Designing a minibinder for a Rothia nasimurium DNA alkylation repair protein

This site poses a mixed chemical problem: leucines, valine and aromatic rings that favor burial lie among acidic side chains that favor water or a polar partner. The target is a DNA alkylation repair protein from Rothia nasimurium, possibly just one domain of it, and the binder is a 75-residue helical protein. However plausible, all structures and binding effects here are computed, not measured.

Target sequence: MKPWLRRPIPPMPPPMAAYMRDQFPFLGIKTPQCRELIKPLLAEARVDVKTQGIDRSFVEVCWQAPEREFQYAALDYLHALRRYLEPEDIDWLRDLIEEKSWWDTVDRLDTMVGEILWRNPNDDLMLAWAQDANMWVRRVAI

Starting binder: PPDERERYLREAIRRIRRREPLLRRMRAGEPLSREEAADFIAATVEAIRVTGDTSLFAEALAALHRDRRALRRRQ

The two are predicted to dock like this:
């Protein structure tokens, strides 16, 4: 067994609601209401994705917005369309992981990268990410 | 001070009013630049904060999604 596999990785602190409000601006729309508000958009997106693919520009506009609810909406969009994510999207998802990083966004993006790799295994990529300078990227690899 | 509050409200209303022409452009199929989309989002956020109307969040996201989709079709 490799020595670094035996060492405990320090636990990341769980997300704290008060810390989140101090680090990111919020509109104040609670998650259940946000999910209800975007349902019509998701219904359209599920139809559109079949011919047009994932709309990166929409996600990027949401990621650029200061208020956290926009990132959550982008994540709900990606989650709804996750079966249409392709290996070519992995570098792009990495960019999202590295921007505005916290447990709430990174955990969800991890799942999407994992689903792509489940369908398209790539051991070399995961080894490279495990050695990345960014701790959030390394976290995805494990 | 009342002068500071009044100036803030006037500036906020001016920012909110910029939302309308951007929304009309998106609905007319004239895509926004990335900076114009950011301006639209900022104006939408101000409108939500002033009015308390969270339906504006859904409206903005739907408009932006359709706008980005229309941009891709032109490429």
């Amino acid at each position: 067994m490799k020595p670094w596999l035996r060492r405990p990785i320090p636990p990341m602190p769980p997300p704290m609601a008060a810390y989140m409000r101090d680090q990111f601006p919020f509109l104040g729309i609670k998650t259940p209401q946000c999910r209800e508000l975007i349902k019509p958009l998701l219904a359209e997106a599920r139809v559109d994705v079949k011919t047009q693919g994932i709309d990166r520009s929409f996600v990027e506009v949401c990621w650029q917005a200061p208020e956290r609810e926009f990132q959550y909406a982008a994540l709900d969009y990606l989650h709804a369309l996750r079966r249409y994510l392709e290996p070519e999207d992995i570098d792009w998802l990495r960019d999202l992981i590295e921007e505005k990083s916290w447990w709430d966004t990174v955990d969800r993006l991890d799942t999407m990268v994992g689903e792509i790799l489940w369908r398209n295994p790539n051991d070399d990529l995961m080894l490279a990410w495990a050695q990345d300078a960014n701790m959030w990227v390394r976290r995805v690899a494990i | 001070p009342p002068d500071e509050r009044e100036r803030y409200l006037r500036e906020a209303i001016r920012r909110i009013r910029r939302r309308e022409p951007l929304l009309r452009r998106m609905r007319a199929g004239e895509p926004l630049s990335r900076e114009e989309a950011a301006d639209f989002i900022a104006a939408t956020v101000e409108a939500i904060r002033v009015t308390g109307d969270t339906s504006l969040f859904a409206e903005a996201l739907a408009a932006l999604h359709r706008d980005r989709r229309a941009l891709r079709r032109r490429q």

The binder meets the target with its second and third helices. Each design mutates the template, meaning the best binder so far, and is compared with it.

Q: Is the Arg49Phe and His65Arg variant worth pursuing for binding?

A: No, it is predicted to bind worse. In helix 2, Phe49 trades a salt bridge with target Glu67 for contact with Leu27. In helix 3, Arg65 keeps the histidine's packing and adds salt bridges to target Glu44 and Asp48, apparently without adding up to a net benefit.

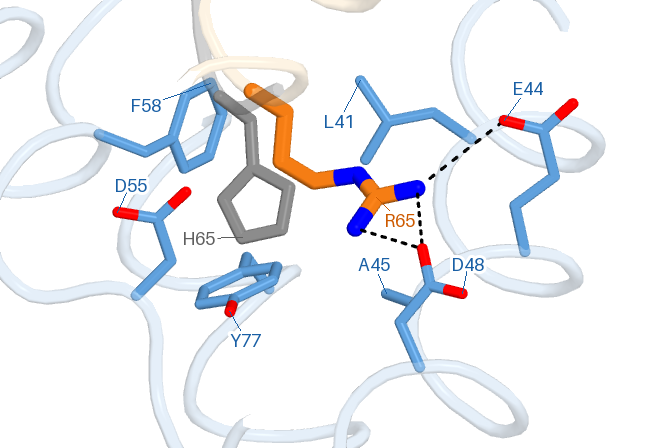
His65Arg near target Glu44, Asp48 and Phe58, with the old binder laid onto the new pose, the old side chain gray, the new one orange and target residues blue. These views use one predicted model apiece and draw its polar contacts as dashes; the text counts only contacts that most of the models share.

Q: Is binding better after Val45Glu and Arg72Phe, or not?

A: Not. It is predicted to be far worse. Glu45, in helix 2, loses valine's contact with target Phe70 and puts a negative charge beside Glu67, where repulsion is likely. Phe72, in helix 3, touches target Val61 but gives up arginine's bonds to Asp55 and the Gln52 backbone.

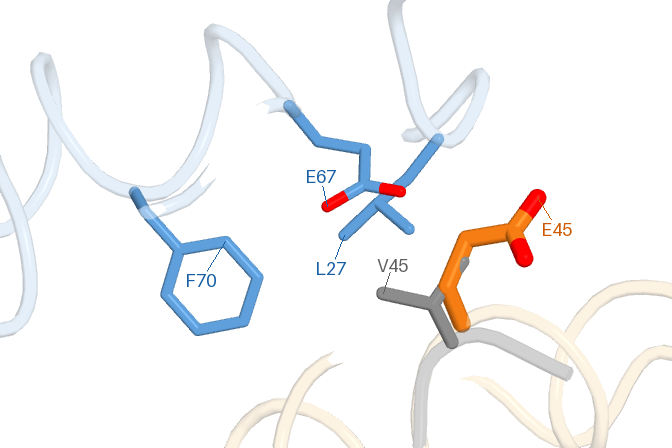
Val45Glu with target Leu27, Glu67 and Phe70.

Q: Is binding to the target worse or better with Arg49Tyr and Thr54Glu?

A: Worse, in the prediction. Tyr49 loses the bridge to target Glu67 and finds no lasting partner. Glu54, in helix 3, still rests on target Ile29 but lacks threonine's hydrogen bond to Gln33.

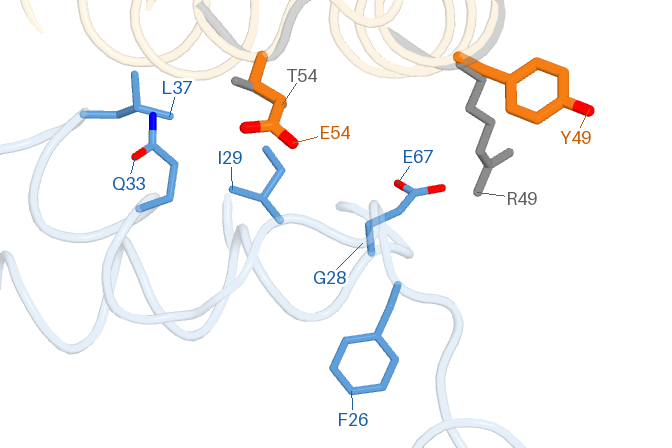
Thr54Glu and Arg49Tyr with target Ile29, Gln33 and Glu67.

Q: Should I expect Phe57Ser and Ala58Asp to leave binding intact, or change it?

A: Expect a large change for the worse. In helix 3, Phe57 covers target Leu27, Ile29, Glu69 and Phe70, while Ala58 meets Leu37. Neither replacement holds a contact, and the binder docks differently. Small polar groups probably cannot cover this largely greasy surface.

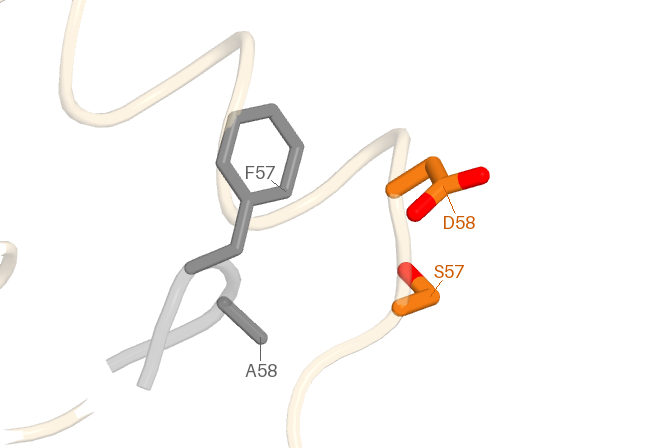
Phe57Ser and Ala58Asp, with the old binder laid onto the new pose and no target residue near enough to draw.

Q: Is binding preserved in the Arg34Phe and Arg68Asn variant?

A: Yes, predicted binding is essentially preserved. Phe34, in helix 2, replaces a salt bridge to target Glu60 with packing, and stays against Val61 and Gln64. Asn68, in helix 3, lets go of target Ser57 and Phe58. Neither arginine seems essential, and the starting binder remains the template.

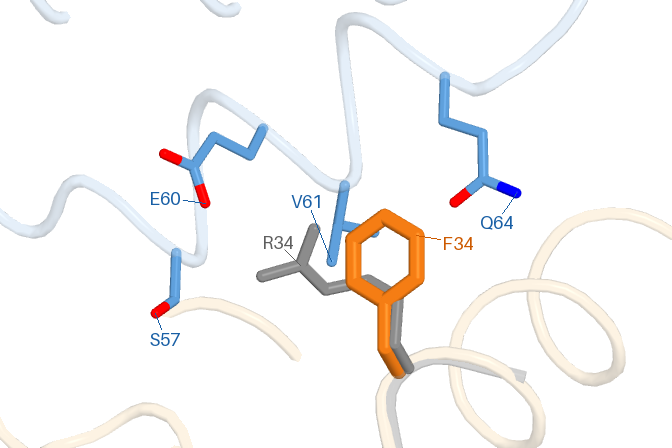
Arg34Phe with target Glu60, Val61 and Gln64.

Q: Is the Leu64Met and Arg72Ala variant worth pursuing?

A: No, modelled binding is weaker. Met64, in helix 3, touches target Phe58 and Val61 just as leucine does. Ala72 is too short to reach target Gln52 and Asp55. That is the more visible loss, though methionine's flexibility could also cost something.

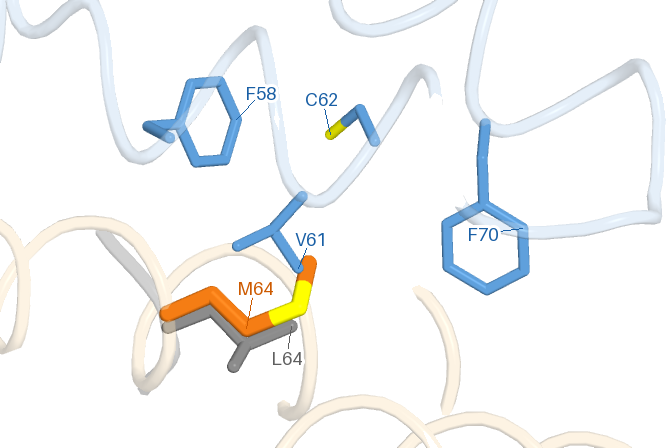
Leu64Met with target Phe58 and Val61.

Q: Is binding better after Leu61Ile and His65Ile, or not?

A: Not. It is computed to be worse. Ile61, in helix 3, keeps leucine's contacts with target Phe58, Phe70 and Ala73, adding Ile38 and Leu41. Ile65 retains only target Phe58, losing Leu41, Ala45 and Tyr77. A short, branched side chain may be a poor substitute for the ring.

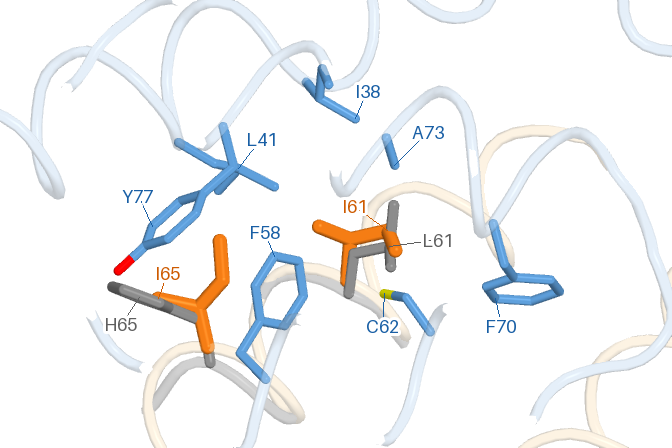
Leu61Ile and His65Ile with target Leu41, Phe58, Phe70 and Tyr77.

Q: Is binding worse or better with Ala58Gly and Ala62Arg?

A: Better, by prediction. In helix 3, Ala62 only grazes target Leu41, whereas Arg62 lies against Pro40 and forms a salt bridge with Glu44. Gly58 mostly withdraws from target Leu37, which binder Phe57 now reaches. Either the charge pair or the repacking could help. Both mutations enter the template.

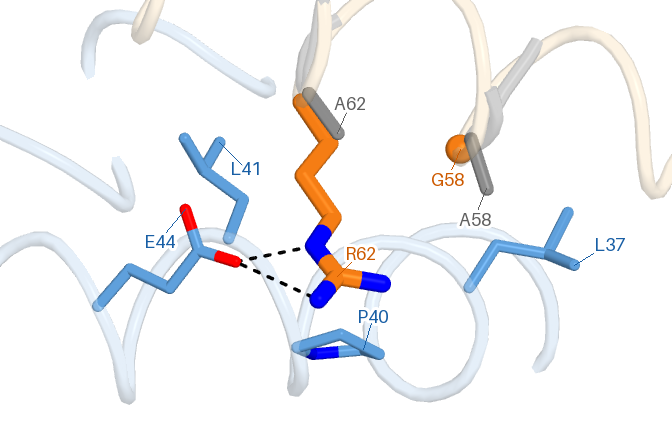
Ala62Arg and Ala58Gly with target Leu37, Pro40 and Glu44.

Q: Should I expect Leu61Phe and Arg68Lys to leave binding intact, or change it?

A: Expect it to become much weaker. Phe61 reaches target Ile38, Leu41 and Cys62 but loses Phe70, and Lys68 drops the hydrogen bond to target Ser57. Since an earlier design tolerates losing Arg68, a poor fit of the bulky ring is the likelier cause.

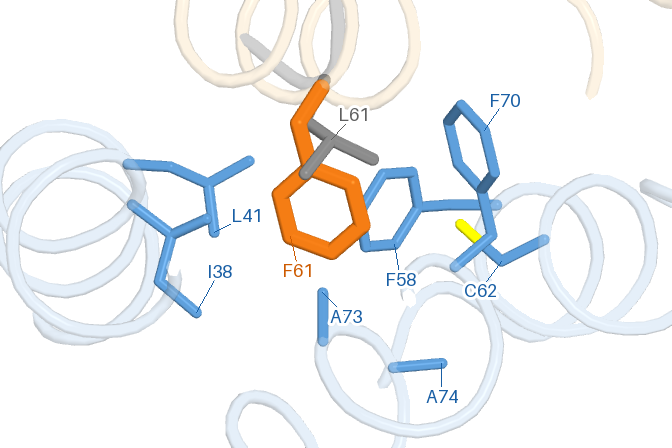
Leu61Phe with target Ile38, Leu41, Phe58, Cys62 and Phe70.

Q: Is binding preserved in the Arg34Glu and Thr54Val variant?

A: Yes, it is predicted to be about the same. Glu34 turns the salt bridge with target Glu60 into a meeting of like charges. Val54 gives up the hydrogen bond to target Gln33, but keeps Ile29 and gains Leu37. Both changes may be minor, or they may offset each other.

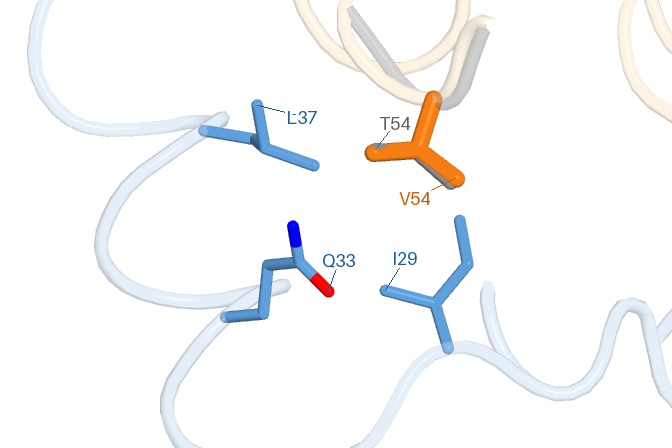
Thr54Val with target Ile29, Gln33 and Leu37.

Q: Is the Arg34Gln and Arg62Gln variant worth pursuing?

A: Not for binding, which is essentially unchanged in the prediction. Gln34 exchanges the bridge to target Glu60 for a hydrogen bond to Gln64. Gln62 packs against target Leu41 and hydrogen-bonds to Glu44, suggesting that a neutral partner can serve this acid.

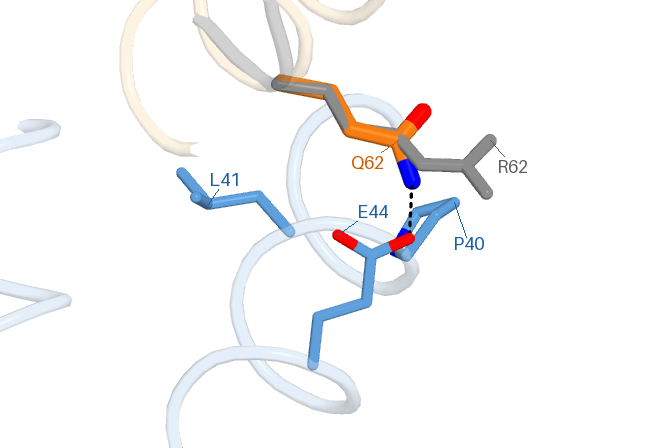
Arg62Gln with target Pro40, Leu41 and Glu44.

Q: Is binding better after Val45Ile and Arg72Tyr, or not?

A: Not. Modelled binding is worse. The larger Ile45 meets the same target residues as valine: Leu27, Glu67 and Phe70. Tyr72 loses the hydrogen bond to the target Gln52 backbone, the arginine's remaining contact in this template. The contacts do not settle which matters more.

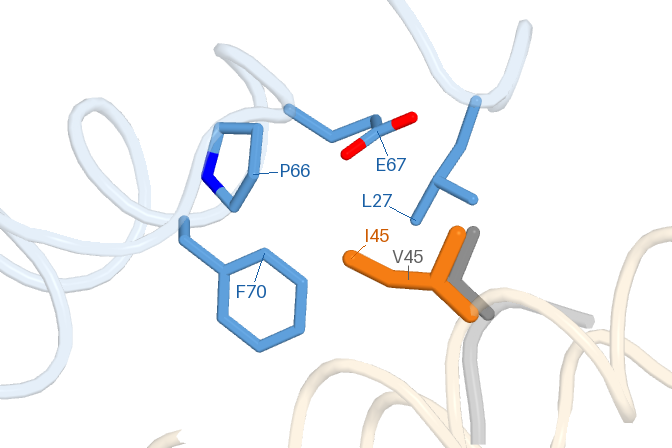
Val45Ile with target Leu27, Glu67 and Phe70.

Q: Is binding worse or better with Ala37Leu and Arg49Gly?

A: Worse, as computed. Leu37, in helix 2, only brushes target Val61, against which alanine sits well. Gly49 removes the bridge to target Glu67 and a hydrogen bond that Arg49 makes to the Phe26 backbone in this template. Glycine may also loosen the helix.

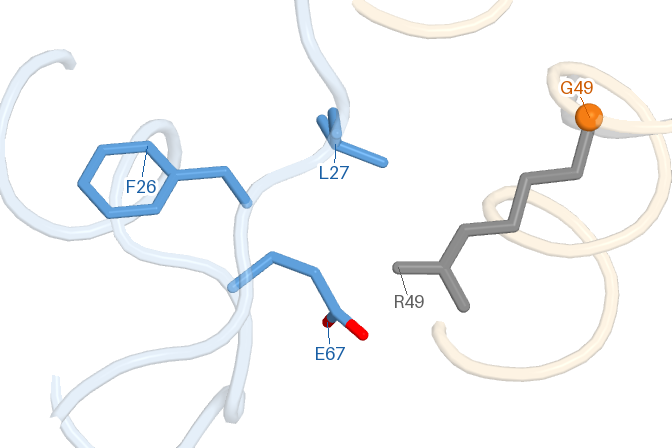
Arg49Gly with target Phe26, Leu27 and Glu67.

Q: Should I expect Arg49Met and Gly58Ala to leave binding intact, or change it?

A: Expect a change for the worse. Met49 leans on target Leu27 but cannot replace arginine's polar bonds to Glu67 and Phe26. Ala58 regains target Leu37 while binder Phe57 loses it, hinting that they compete for space.

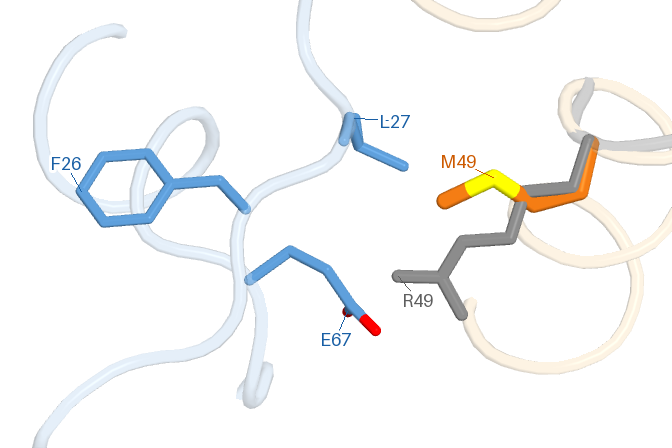
Arg49Met with target Phe26, Leu27 and Glu67.

Q: Is binding preserved in the Leu61Asp and His65Asn variant?

A: No, predicted binding falls sharply, and the binder cannot be placed reliably. In the template, these positions cover target Leu41, Phe58, Phe70 and Tyr77. Burying aspartate's charge there would probably be costly, and asparagine offers less surface than histidine.

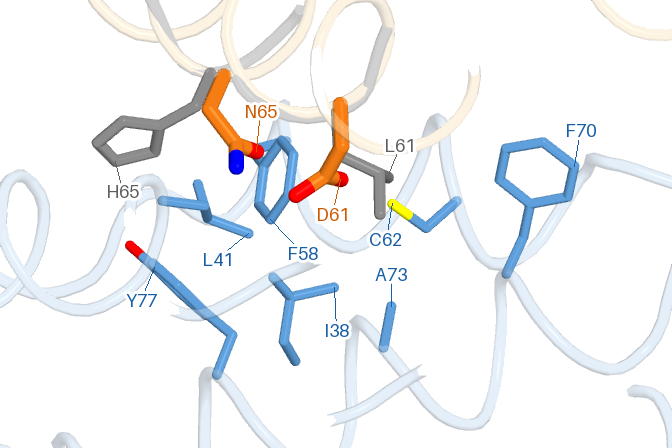
His65Asn and Leu61Asp laid onto the template's pose, with target Leu41, Phe58, Phe70 and Tyr77.

Q: Is the Arg62His and Arg72Ala variant worth pursuing?

A: Not for binding; the prediction hardly moves. His62 keeps contact with target Pro40, adds Leu41 and hydrogen-bonds to Glu44 in place of the salt bridge. Ala72 loses the bond to the target Gln52 backbone, so Arg72 appears dispensable in this setting.

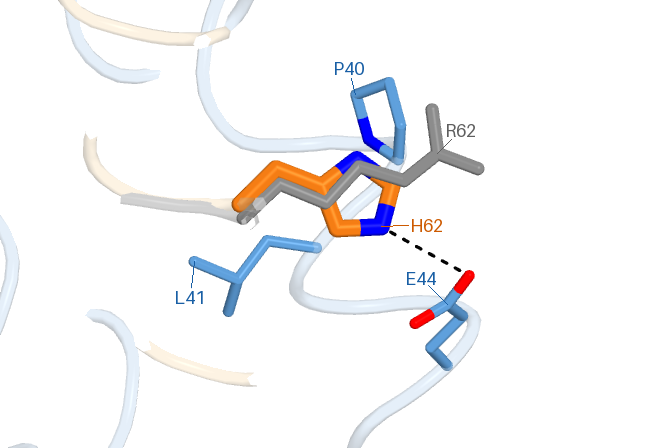
Arg62His with target Pro40, Leu41 and Glu44.

Q: Is binding better after Ile48Trp and Arg49His, or not?

A: Not. It is predicted to be much worse, with no trustworthy arrangement of the complex. In helix 2, Ile48 rests on target Leu27, where tryptophan may be too bulky. Histidine, shorter and usually neutral, is unlikely to replace arginine's bridge to target Glu67.

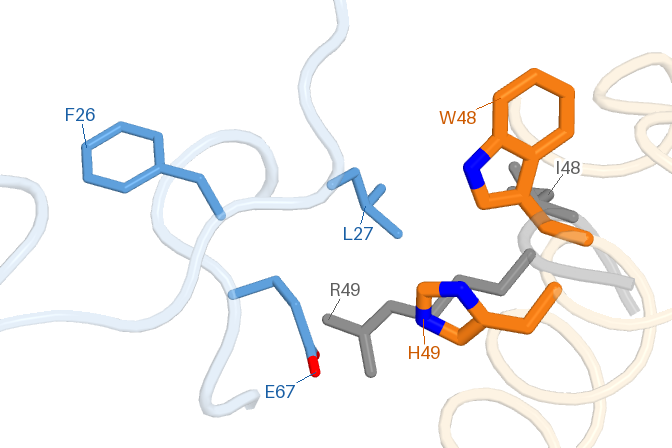
Arg49His and Ile48Trp laid onto the template's pose, with target Phe26, Leu27 and Glu67.

Q: Is binding worse or better with Val45Ala and His65Tyr?

A: Better, in the prediction. Tyr65 keeps histidine's packing against target Leu41, Ala45, Phe58 and Tyr77, and gains a hydrogen bond to Asp48. A ring with a polar tip plausibly suits this greasy patch edged by an acid. Binder Ala45 releases target Leu27 and Phe70, keeping Glu67, while binder Arg69 and Arg73 gain salt bridges to target Glu44 and Asp48, respectively. The mutations share the credit, and both join the template.

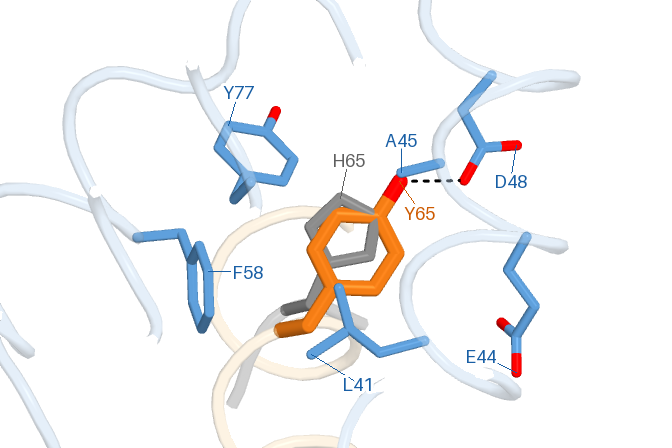
His65Tyr with target Leu41, Asp48, Phe58 and Tyr77.

Q: Should I expect Arg5Tyr and Tyr8Trp to leave binding intact, or change it?

A: Expect it to stay intact. Both positions are in helix 1 and have no lasting target contact before or after mutation. The template stays as it is.

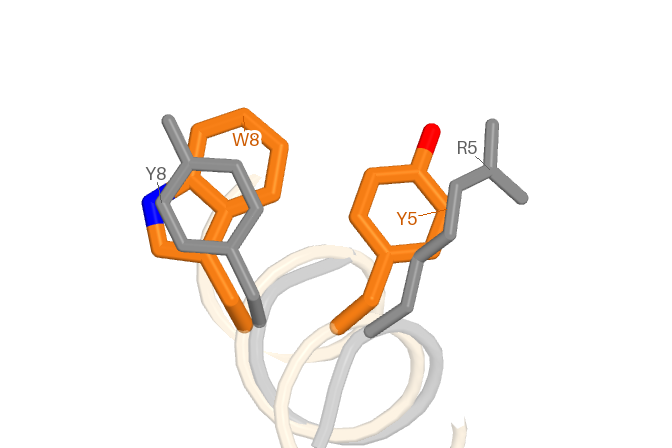
Arg5Tyr and Tyr8Trp, with no target residue near enough to draw.

The best design overall carries Val45Ala, Ala58Gly, Ala62Arg and His65Tyr. It is predicted to bind far better than the starting binder, with a confidently modelled interface.

Final binder: PPDERERYLREAIRRIRRREPLLRRMRAGEPLSREEAADFIAATAEAIRVTGDTSLFGEALRALYRDRRALRRRQ

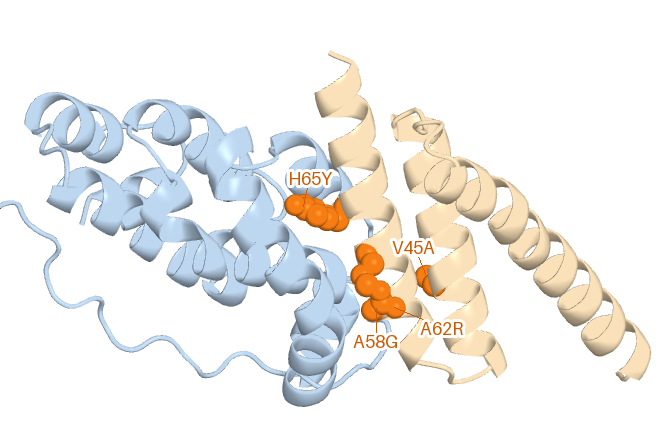
The final complex, with the target pale blue, the binder pale orange and the side chains that differ from the start as orange spheres.

The predictions favor a well-fitted hydrophobic core: binder Phe57 over target Leu27, Ile29, Leu37 and Phe70, binder Leu61 against Phe70 and Ala73, and binder Ile48 on Leu27. At binder position 65 they favor tyrosine, covering target Phe58 and Tyr77 while bonding to Asp48. Small residues at binder positions 45 and 58 belong to the improving pairs, though neither is tested alone.

Around that core, the predictions favor partners for the target's acids. Every design replacing binder Arg49, the partner of target Glu67, fares worse, although each includes another mutation. Binder position 62 accepts arginine, glutamine or histidine near target Glu44, and position 34 is permissive. The predictions argue against small polar or acidic residues in the core, an acid at binder position 45, and bulky rings at binder positions 48 and 61.